# Nanobody mutations against a HotDog ACOT-type protein

The target is a HotDog ACOT-type domain-containing protein from Amylolactobacillus.

Target sequence: MRVKDTIDIHHFKVEQADLNHLGILFGGKLLAKIDSSLAGSVKKMTNERAVTGSVDKVRFIKALALGEEVTIKSMVSGHSDRVIEVLGLIYNGEHELAAYAMLTFVVLNKQVKLPELVPETEFEANLIAGFLKRAELSQALHNEIKTELTTRDERDI

Starting nanobody, numbered sequentially along the chain: QVQLVESGGSLVQPGGSLRLSCAASGRTDIIGAIGWFRQAPGKEREFVAAIYWTSGSTNYADSAKGRFTLSRDNTKNTVYLQMNSLKPDDTAVYYCAADLMPRKTFKPEYMDYWGQGTQVTVSS

In silico complex, binder last:
Amino acid sequence: MRVKDTIDIHHFKVEQADLNHLGILFGGKLLAKIDSSLAGSVKKMTNERAVTGSVDKVRFIKALALGEEVTIKSMVSGHSDRVIEVLGLIYNGEHELAAYAMLTFVVLNKQVKLPELVPETEFEANLIAGFLKRAELSQALHNEIKTELTTRDERDI
Amino acid sequence: QVQLVESGGSLVQPGGSLRLSCAASGRTDIIGAIGWFRQAPGKEREFVAAIYWTSGSTNYADSAKGRFTLSRDNTKNTVYLQMNSLKPDDTAVYYCAADLMPRKTFKPEYMDYWGQGTQVTVSS
């Protein structure tokens, strides 16, 4: 399967109900759109059910205003046996990058067989080659937080 | 892949009306906007009007404002261009086009897919 065969595209308009008190798109609403949109790239790779395993990185770059026509373009950036990493790029109505995201999805069927990804550009090849390192860094951060949480007691949060 | 098919082009008298259709098929879920463009003989292809696929927001060229109306049938993946008060200067081949990653400016070079065109002739 070519990496480009996992590309998906979603569009939405920023509505009045989506705004925070500063008059820009609420970050939580954008996260929901990112999650649902990037799941579309997972469906390009497998028909199996998957759930969001982690939000590895979201970087907000530009505010999204009322009436903005937003585009989310996504592709699979790497996988293991049951884990699918997805890169999302979020564009404002001027085709400027407003955010980027990296999410990890987990396929529920433990016996799933995911196809090999074939990169066709230098960017795709670099993105796929970087997957194992990104996964190691994500796991290391998770383990550090998990360790810190074990020192918590009833007086803590 | 997105496929676009225009229909409804005809010969009409000045002051008349005409409705053009643009039927989309294939991966219609990735369409950001549908634009209508026109090309008169010896001229460059020019923007007429566009509609955002999901939101229904519209944008009109100055030459179309007040005379042309875009709409979308939510059930048929079809966009309609209603053209009223037609003038001889509106004579052209009309094209619909799909833009997968729209920006506020609609230019022919930004379109990802094109229809075949339909001839509109306004003549007395």

All structures and binding changes here are computed predictions, not laboratory observations.

1. Put simply, mutating binder Arg27 to Gln and Leu100 to Asp is predicted to loosen binding. Originally, Arg27 in CDR1 forms a salt bridge with target Asp8, while Leu100 in CDR3 rests against target Ile9. The variant has no reliable pose, so neither mutation can be singled out. The starting sequence remains the working design.

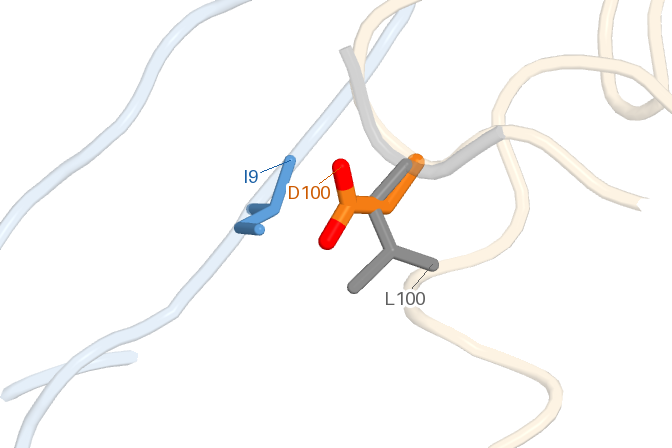
Leu100 to Asp beside target Ile9, with the old side chain gray, the new one orange and target residues blue, as in all close-ups. The close-ups each come from a single predicted structure, whose polar contacts are dashed; the description keeps to bonds found in a majority of the models.

2. The binder mutations Leu100 to Asp and Pro102 to Ala greatly boost predicted affinity. Asp100 retains leucine's contact with target Ile9 and backbone hydrogen bond to His11, and adds a salt bridge with Lys73. Where proline only grazed the target, Ala102 meets Glu69 and hydrogen-bonds through its backbone to Thr71. Alanine has the backbone NH that proline lacks, which may help it engage this strand, though the credit belongs to the pair. Both mutations enter the working design.

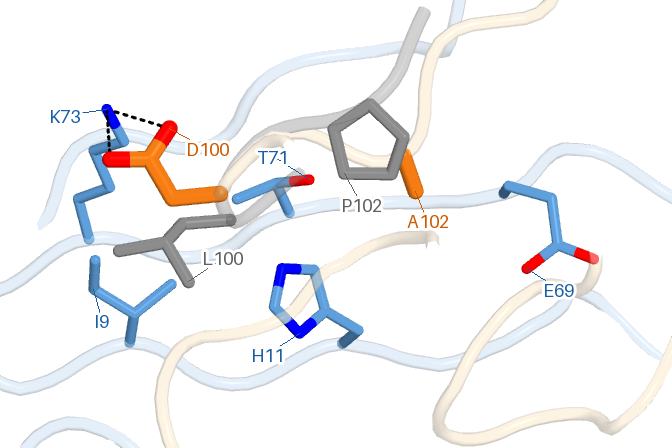
Leu100 to Asp and Pro102 to Ala, with target Ile9, His11, Glu69, Thr71 and Lys73.

3. Introduced into CDR1, Asp29 to Val and Gly32 to Tyr give a much lower predicted affinity. Asp29 sits near the like-charged target Asp8, and Gly32 just brushes target His11. A tyrosine ring may not fit there, but without a dependable pose this is conjecture. Both mutations are dropped.

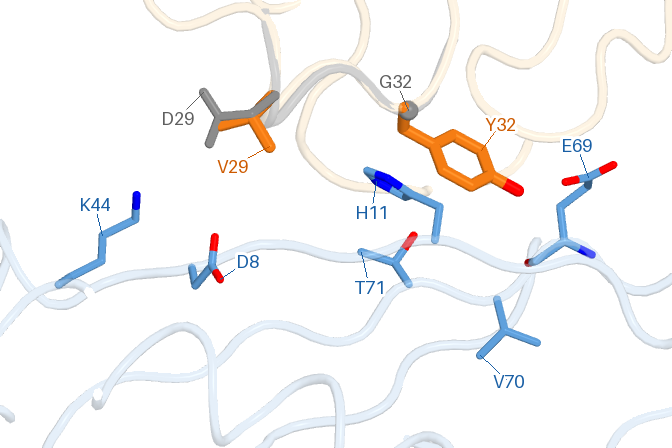
Asp29 to Val and Gly32 to Tyr laid onto the earlier pose, near target Asp8, His11 and Glu69.

4. As long as Ser55 to Asp is included, the binder is expected to fall far behind the working design. This CDR2 serine lies against target Lys13 and hydrogen-bonds to Glu69. The variant cannot be placed confidently, but a longer side chain may disrupt that arrangement, and its negative charge could repel Glu69. Ser55 stays.

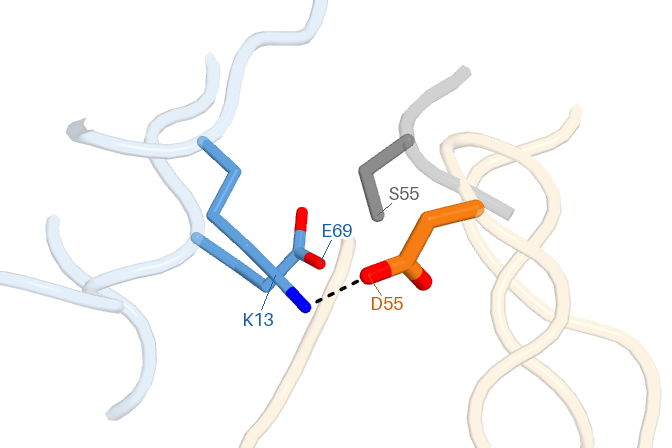
Ser55 to Asp, with target Lys13 and Glu69.

5. Incorporating Gly32 to Asp and Ser55 to Asn sharply reduces predicted affinity. No trustworthy pose shows what becomes of their contacts with target His11, Lys13 and Glu69. Asparagine is neutral, so size may also matter at binder position 55, but the mutation at 32 could equally be responsible. Neither is kept.

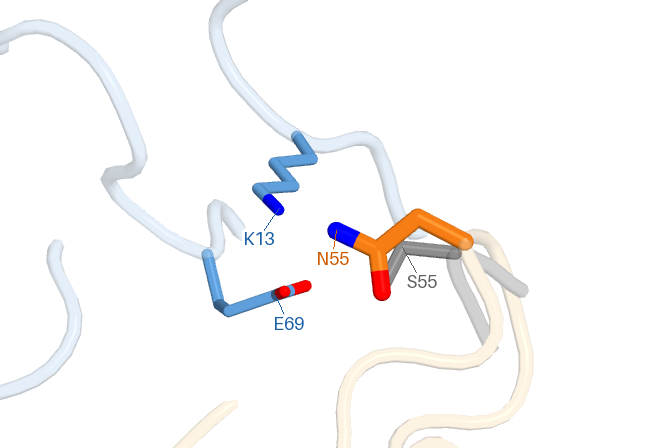
Ser55 to Asn laid onto the earlier pose, with target Lys13 and Glu69.

6. With Ala102 to Pro and Lys107 to Gly, the binder is predicted to hold the target far less firmly, and its pose becomes uncertain. Lys107 has no stable target contact, whereas Ala102 touches target Glu69 and bonds to Thr71. Proline may prevent that backbone bond, although glycine could also loosen CDR3. Both are discarded.

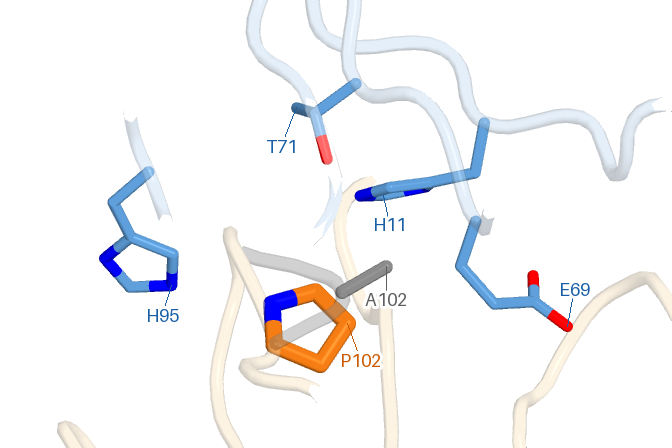
Ala102 to Pro, with target His11, Glu69, Thr71 and His95.

7. Put simply, Arg103 to Leu makes predicted binding much weaker. Leucine still lies against target His95 but cannot make arginine's hydrogen bond to it, and neighboring binder Lys104 loses its salt bridge with target Glu94. This target loop seems to prefer a long polar partner, so Arg103 stays.

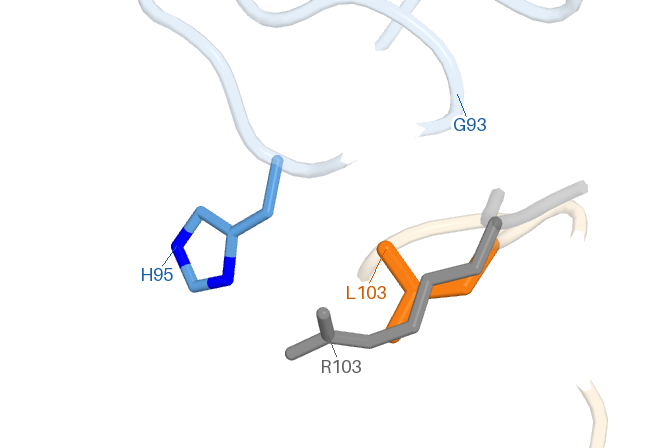
Arg103 to Leu, with target Gly93 and His95.

8. The Asp29 to Gln mutation leaves predicted affinity about the same. It removes the negative charge near target Asp8, and binder Arg27 gains a hydrogen bond to the target's Ile7 backbone. However, glutamine only skims target Ile9 and His11, and contacts from binder Thr54, Asp100 and Ala102 are lost. Gains and losses may cancel, and the mutation is not kept.

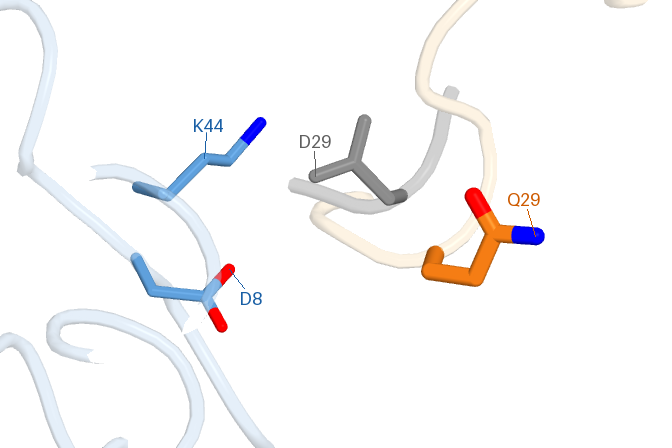
Asp29 to Gln, with target Asp8 and Lys44.

9. Introduced at the same position, Asp29 to His improves predicted affinity. Histidine hydrogen-bonds to target Asp8, which may explain why it succeeds where glutamine merely removes the charge. Binder Arg27 gains contacts with target Ile7 and Lys44, and the backbone bond to target Thr71 passes from Ala102 to Met101. The gain comes even though Asp100 loses its salt bridge with target Lys73 and Ala102 leaves Glu69. His29 joins the working design.

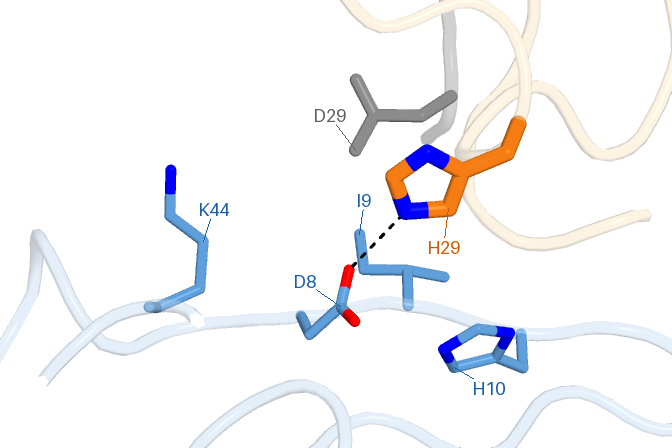
Asp29 to His, with target Asp8, Ile9, His10 and Lys44.

10. As long as Thr54 to His is the only addition, the binder is expected to track the working design closely. Threonine in CDR2 lightly touches target His11, and histidine settles more fully against it. The extra contact brings no evident benefit, so Thr54 stays.

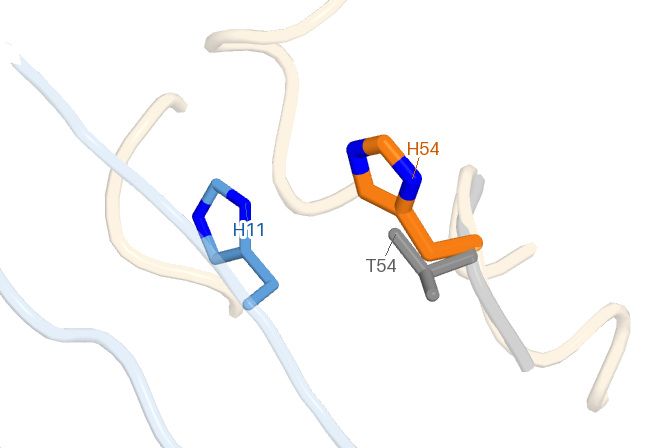
Thr54 to His, with target His11.

11. Incorporating Met101 to Phe boosts predicted affinity. Methionine in CDR3 covers target Thr71, Tyr91 and His95, and phenylalanine reaches Lys73 as well. A flat, rigid ring probably fills this patch better than a flexible chain. Binder Ala102 regains target Glu69 and takes back the Thr71 backbone bond, while Lys104 moves against target Glu94. Phe101 is carried forward.

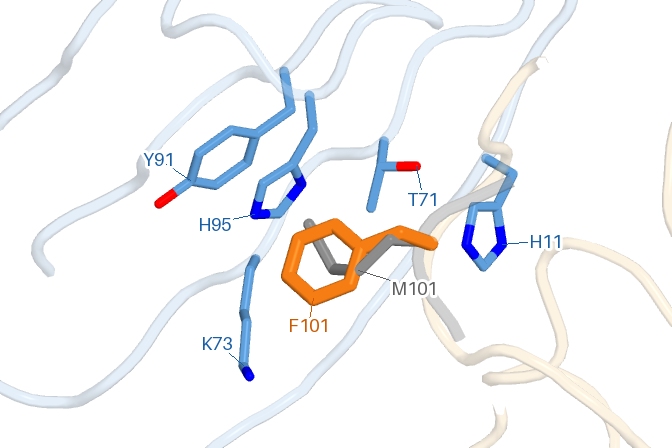
Met101 to Phe, with target His11, Thr71, Lys73, Tyr91 and His95.

12. With Asp100 to Leu and Phe101 to Leu, the binder's predicted hold is far weaker. Leu100 keeps aspartate's contacts with target Ile9 and His11. Leu101 bonds to target Thr71 through its backbone but no longer covers Thr71 or Tyr91, and binder Arg27, Thr54 and Ala102 also lose contacts. The missing ring is a plausible cause, though its effect is not isolated. Both mutations are rejected.

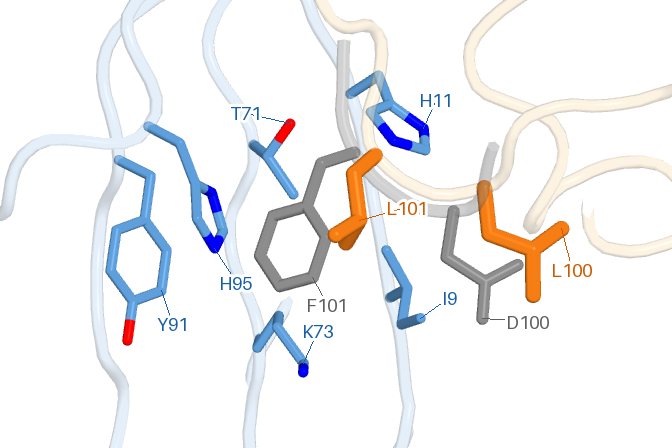
Asp100 to Leu and Phe101 to Leu, with target Ile9, His11, Thr71, Lys73, Tyr91 and His95.

13. Put simply, Arg27 to Glu leaves predicted binding much as before. Arginine bonds to target Asp8 and the Ile7 backbone but sits near the positive Lys44. Glutamate gives up those bonds for a salt bridge with Lys44, so either charge apparently finds a partner. Arg27 is retained.

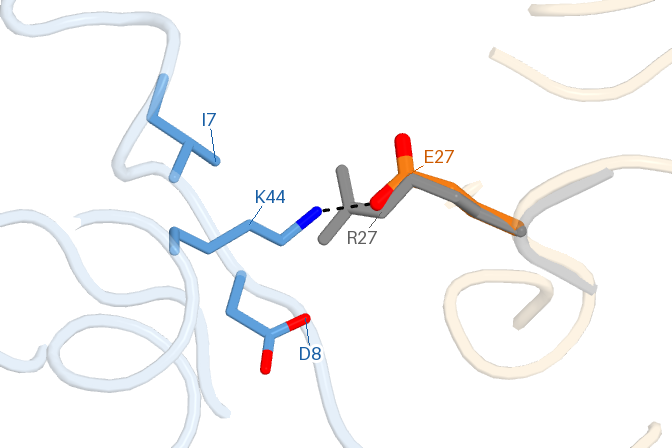
Arg27 to Glu, with target Ile7, Asp8 and Lys44.

14. The Arg27 to Ser and Ser57 to Tyr mutations severely compromise predicted affinity. Short, uncharged Ser27 loses target Ile7 and Asp8 and finds no lasting replacement. In CDR2, Tyr57 gives up serine's hydrogen bond to target Lys13 and only grazes Lys13 and Glu69. Either loss could matter, and neither mutation is kept.

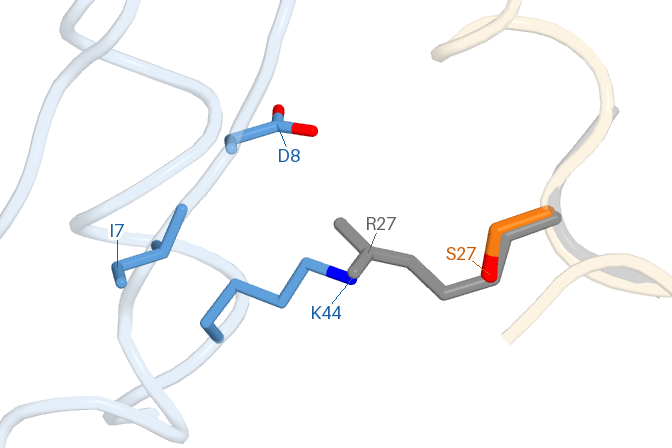
Arg27 to Ser, with target Ile7, Asp8 and Lys44.

15. Introduced together into CDR2, Tyr52 to Asn and Ser55 to Tyr give a much poorer predicted affinity and no credible pose. In the working design, both original residues contact target Glu69. Removing the ring at 52 may cost packing, while adding one at 55 may crowd target Lys13 and Glu69. Both are set aside.

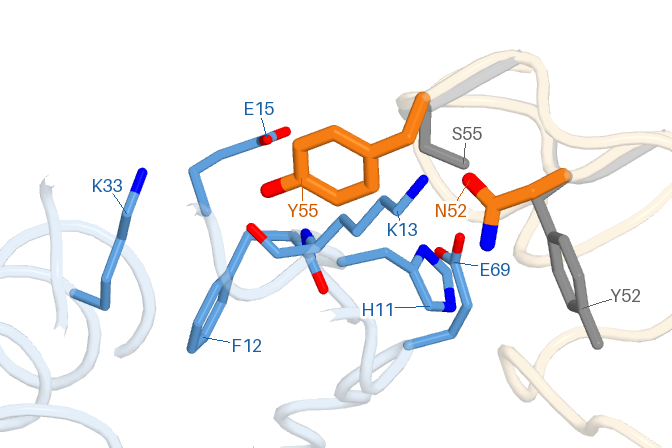
Tyr52 to Asn and Ser55 to Tyr laid onto the earlier pose, near target His11, Lys13 and Glu69.

16. As long as Phe101 to Tyr is included on its own, the binder is expected to roughly match the working design. The ring still covers target Thr71, Lys73, Tyr91 and His95, and the hydroxyl adds a hydrogen bond to Lys73. The ring itself appears to be what counts. Phe101 stays.

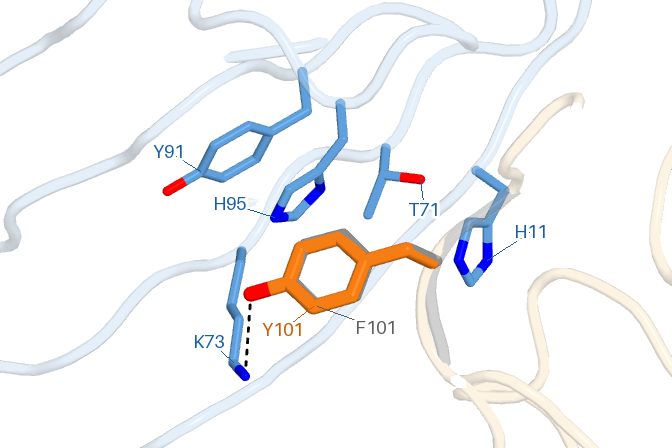
Phe101 to Tyr, with target His11, Thr71, Lys73, Tyr91 and His95.

17. Incorporating Lys104 to His reduces predicted affinity. Histidine preserves this CDR3 position's backbone bond with target Gly93 and newly touches Glu68 and Glu69, but the salt bridge with Glu94 becomes a hydrogen bond. This acidic patch probably favors lysine's full positive charge, so Lys104 stays.

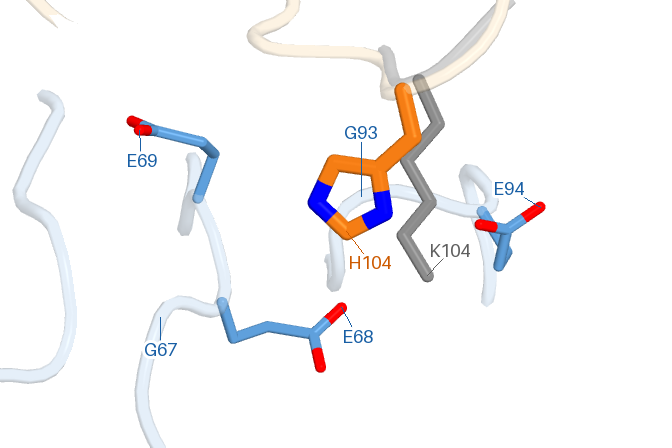
Lys104 to His, with target Glu68, Glu69, Gly93 and Glu94.

The best design overall is design 11, which carries Asp29 to His, Leu100 to Asp, Met101 to Phe and Pro102 to Ala. It has a confidently modelled interface and is predicted to bind far better than the starting nanobody.

Final sequence: QVQLVESGGSLVQPGGSLRLSCAASGRTHIIGAIGWFRQAPGKEREFVAAIYWTSGSTNYADSAKGRFTLSRDNTKNTVYLQMNSLKPDDTAVYYCAADDFARKTFKPEYMDYWGQGTQVTVSS

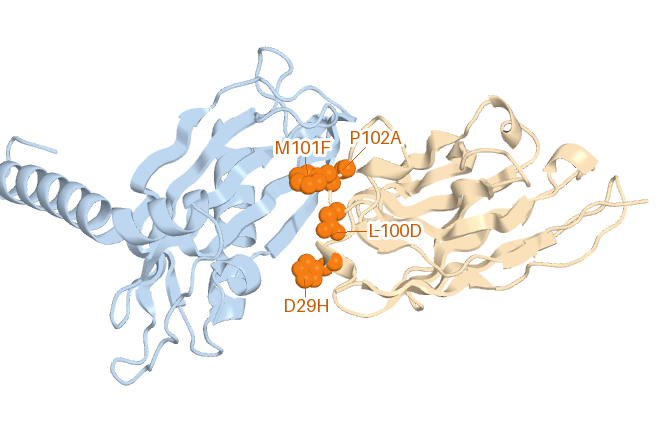
The whole final complex, with the target pale blue, the binder pale orange and side chains that differ from the start as orange spheres.

Against this target, the predictions favor a CDR3 with an aromatic ring at 101, either Phe or Tyr, over target Thr71, Lys73, Tyr91 and His95. They favor Asp100 and Ala102 as a pair, making backbone bonds to target His11 and Thr71. Long, positive side chains at binder 103 and 104 suit the target's Gly93 to His95 loop.

In CDR1, they favor a histidine at 29 that bonds to target Asp8, and accept either Arg or Glu at 27. Binder Ile30 and Ile31 hold target Ile9 and His11 but are never varied. In CDR2, they favor keeping Ser55 beside target Lys13 and Glu69, while position 54 tolerates Thr or His.

The clearest mutations to avoid are Asp at binder 55, Leu at 103 and His at 104. Enlarging Gly32 or Ser57, shrinking Arg27, Tyr52 or Phe101, and restoring Pro102 also look unfavorable, but that evidence comes only from paired mutations.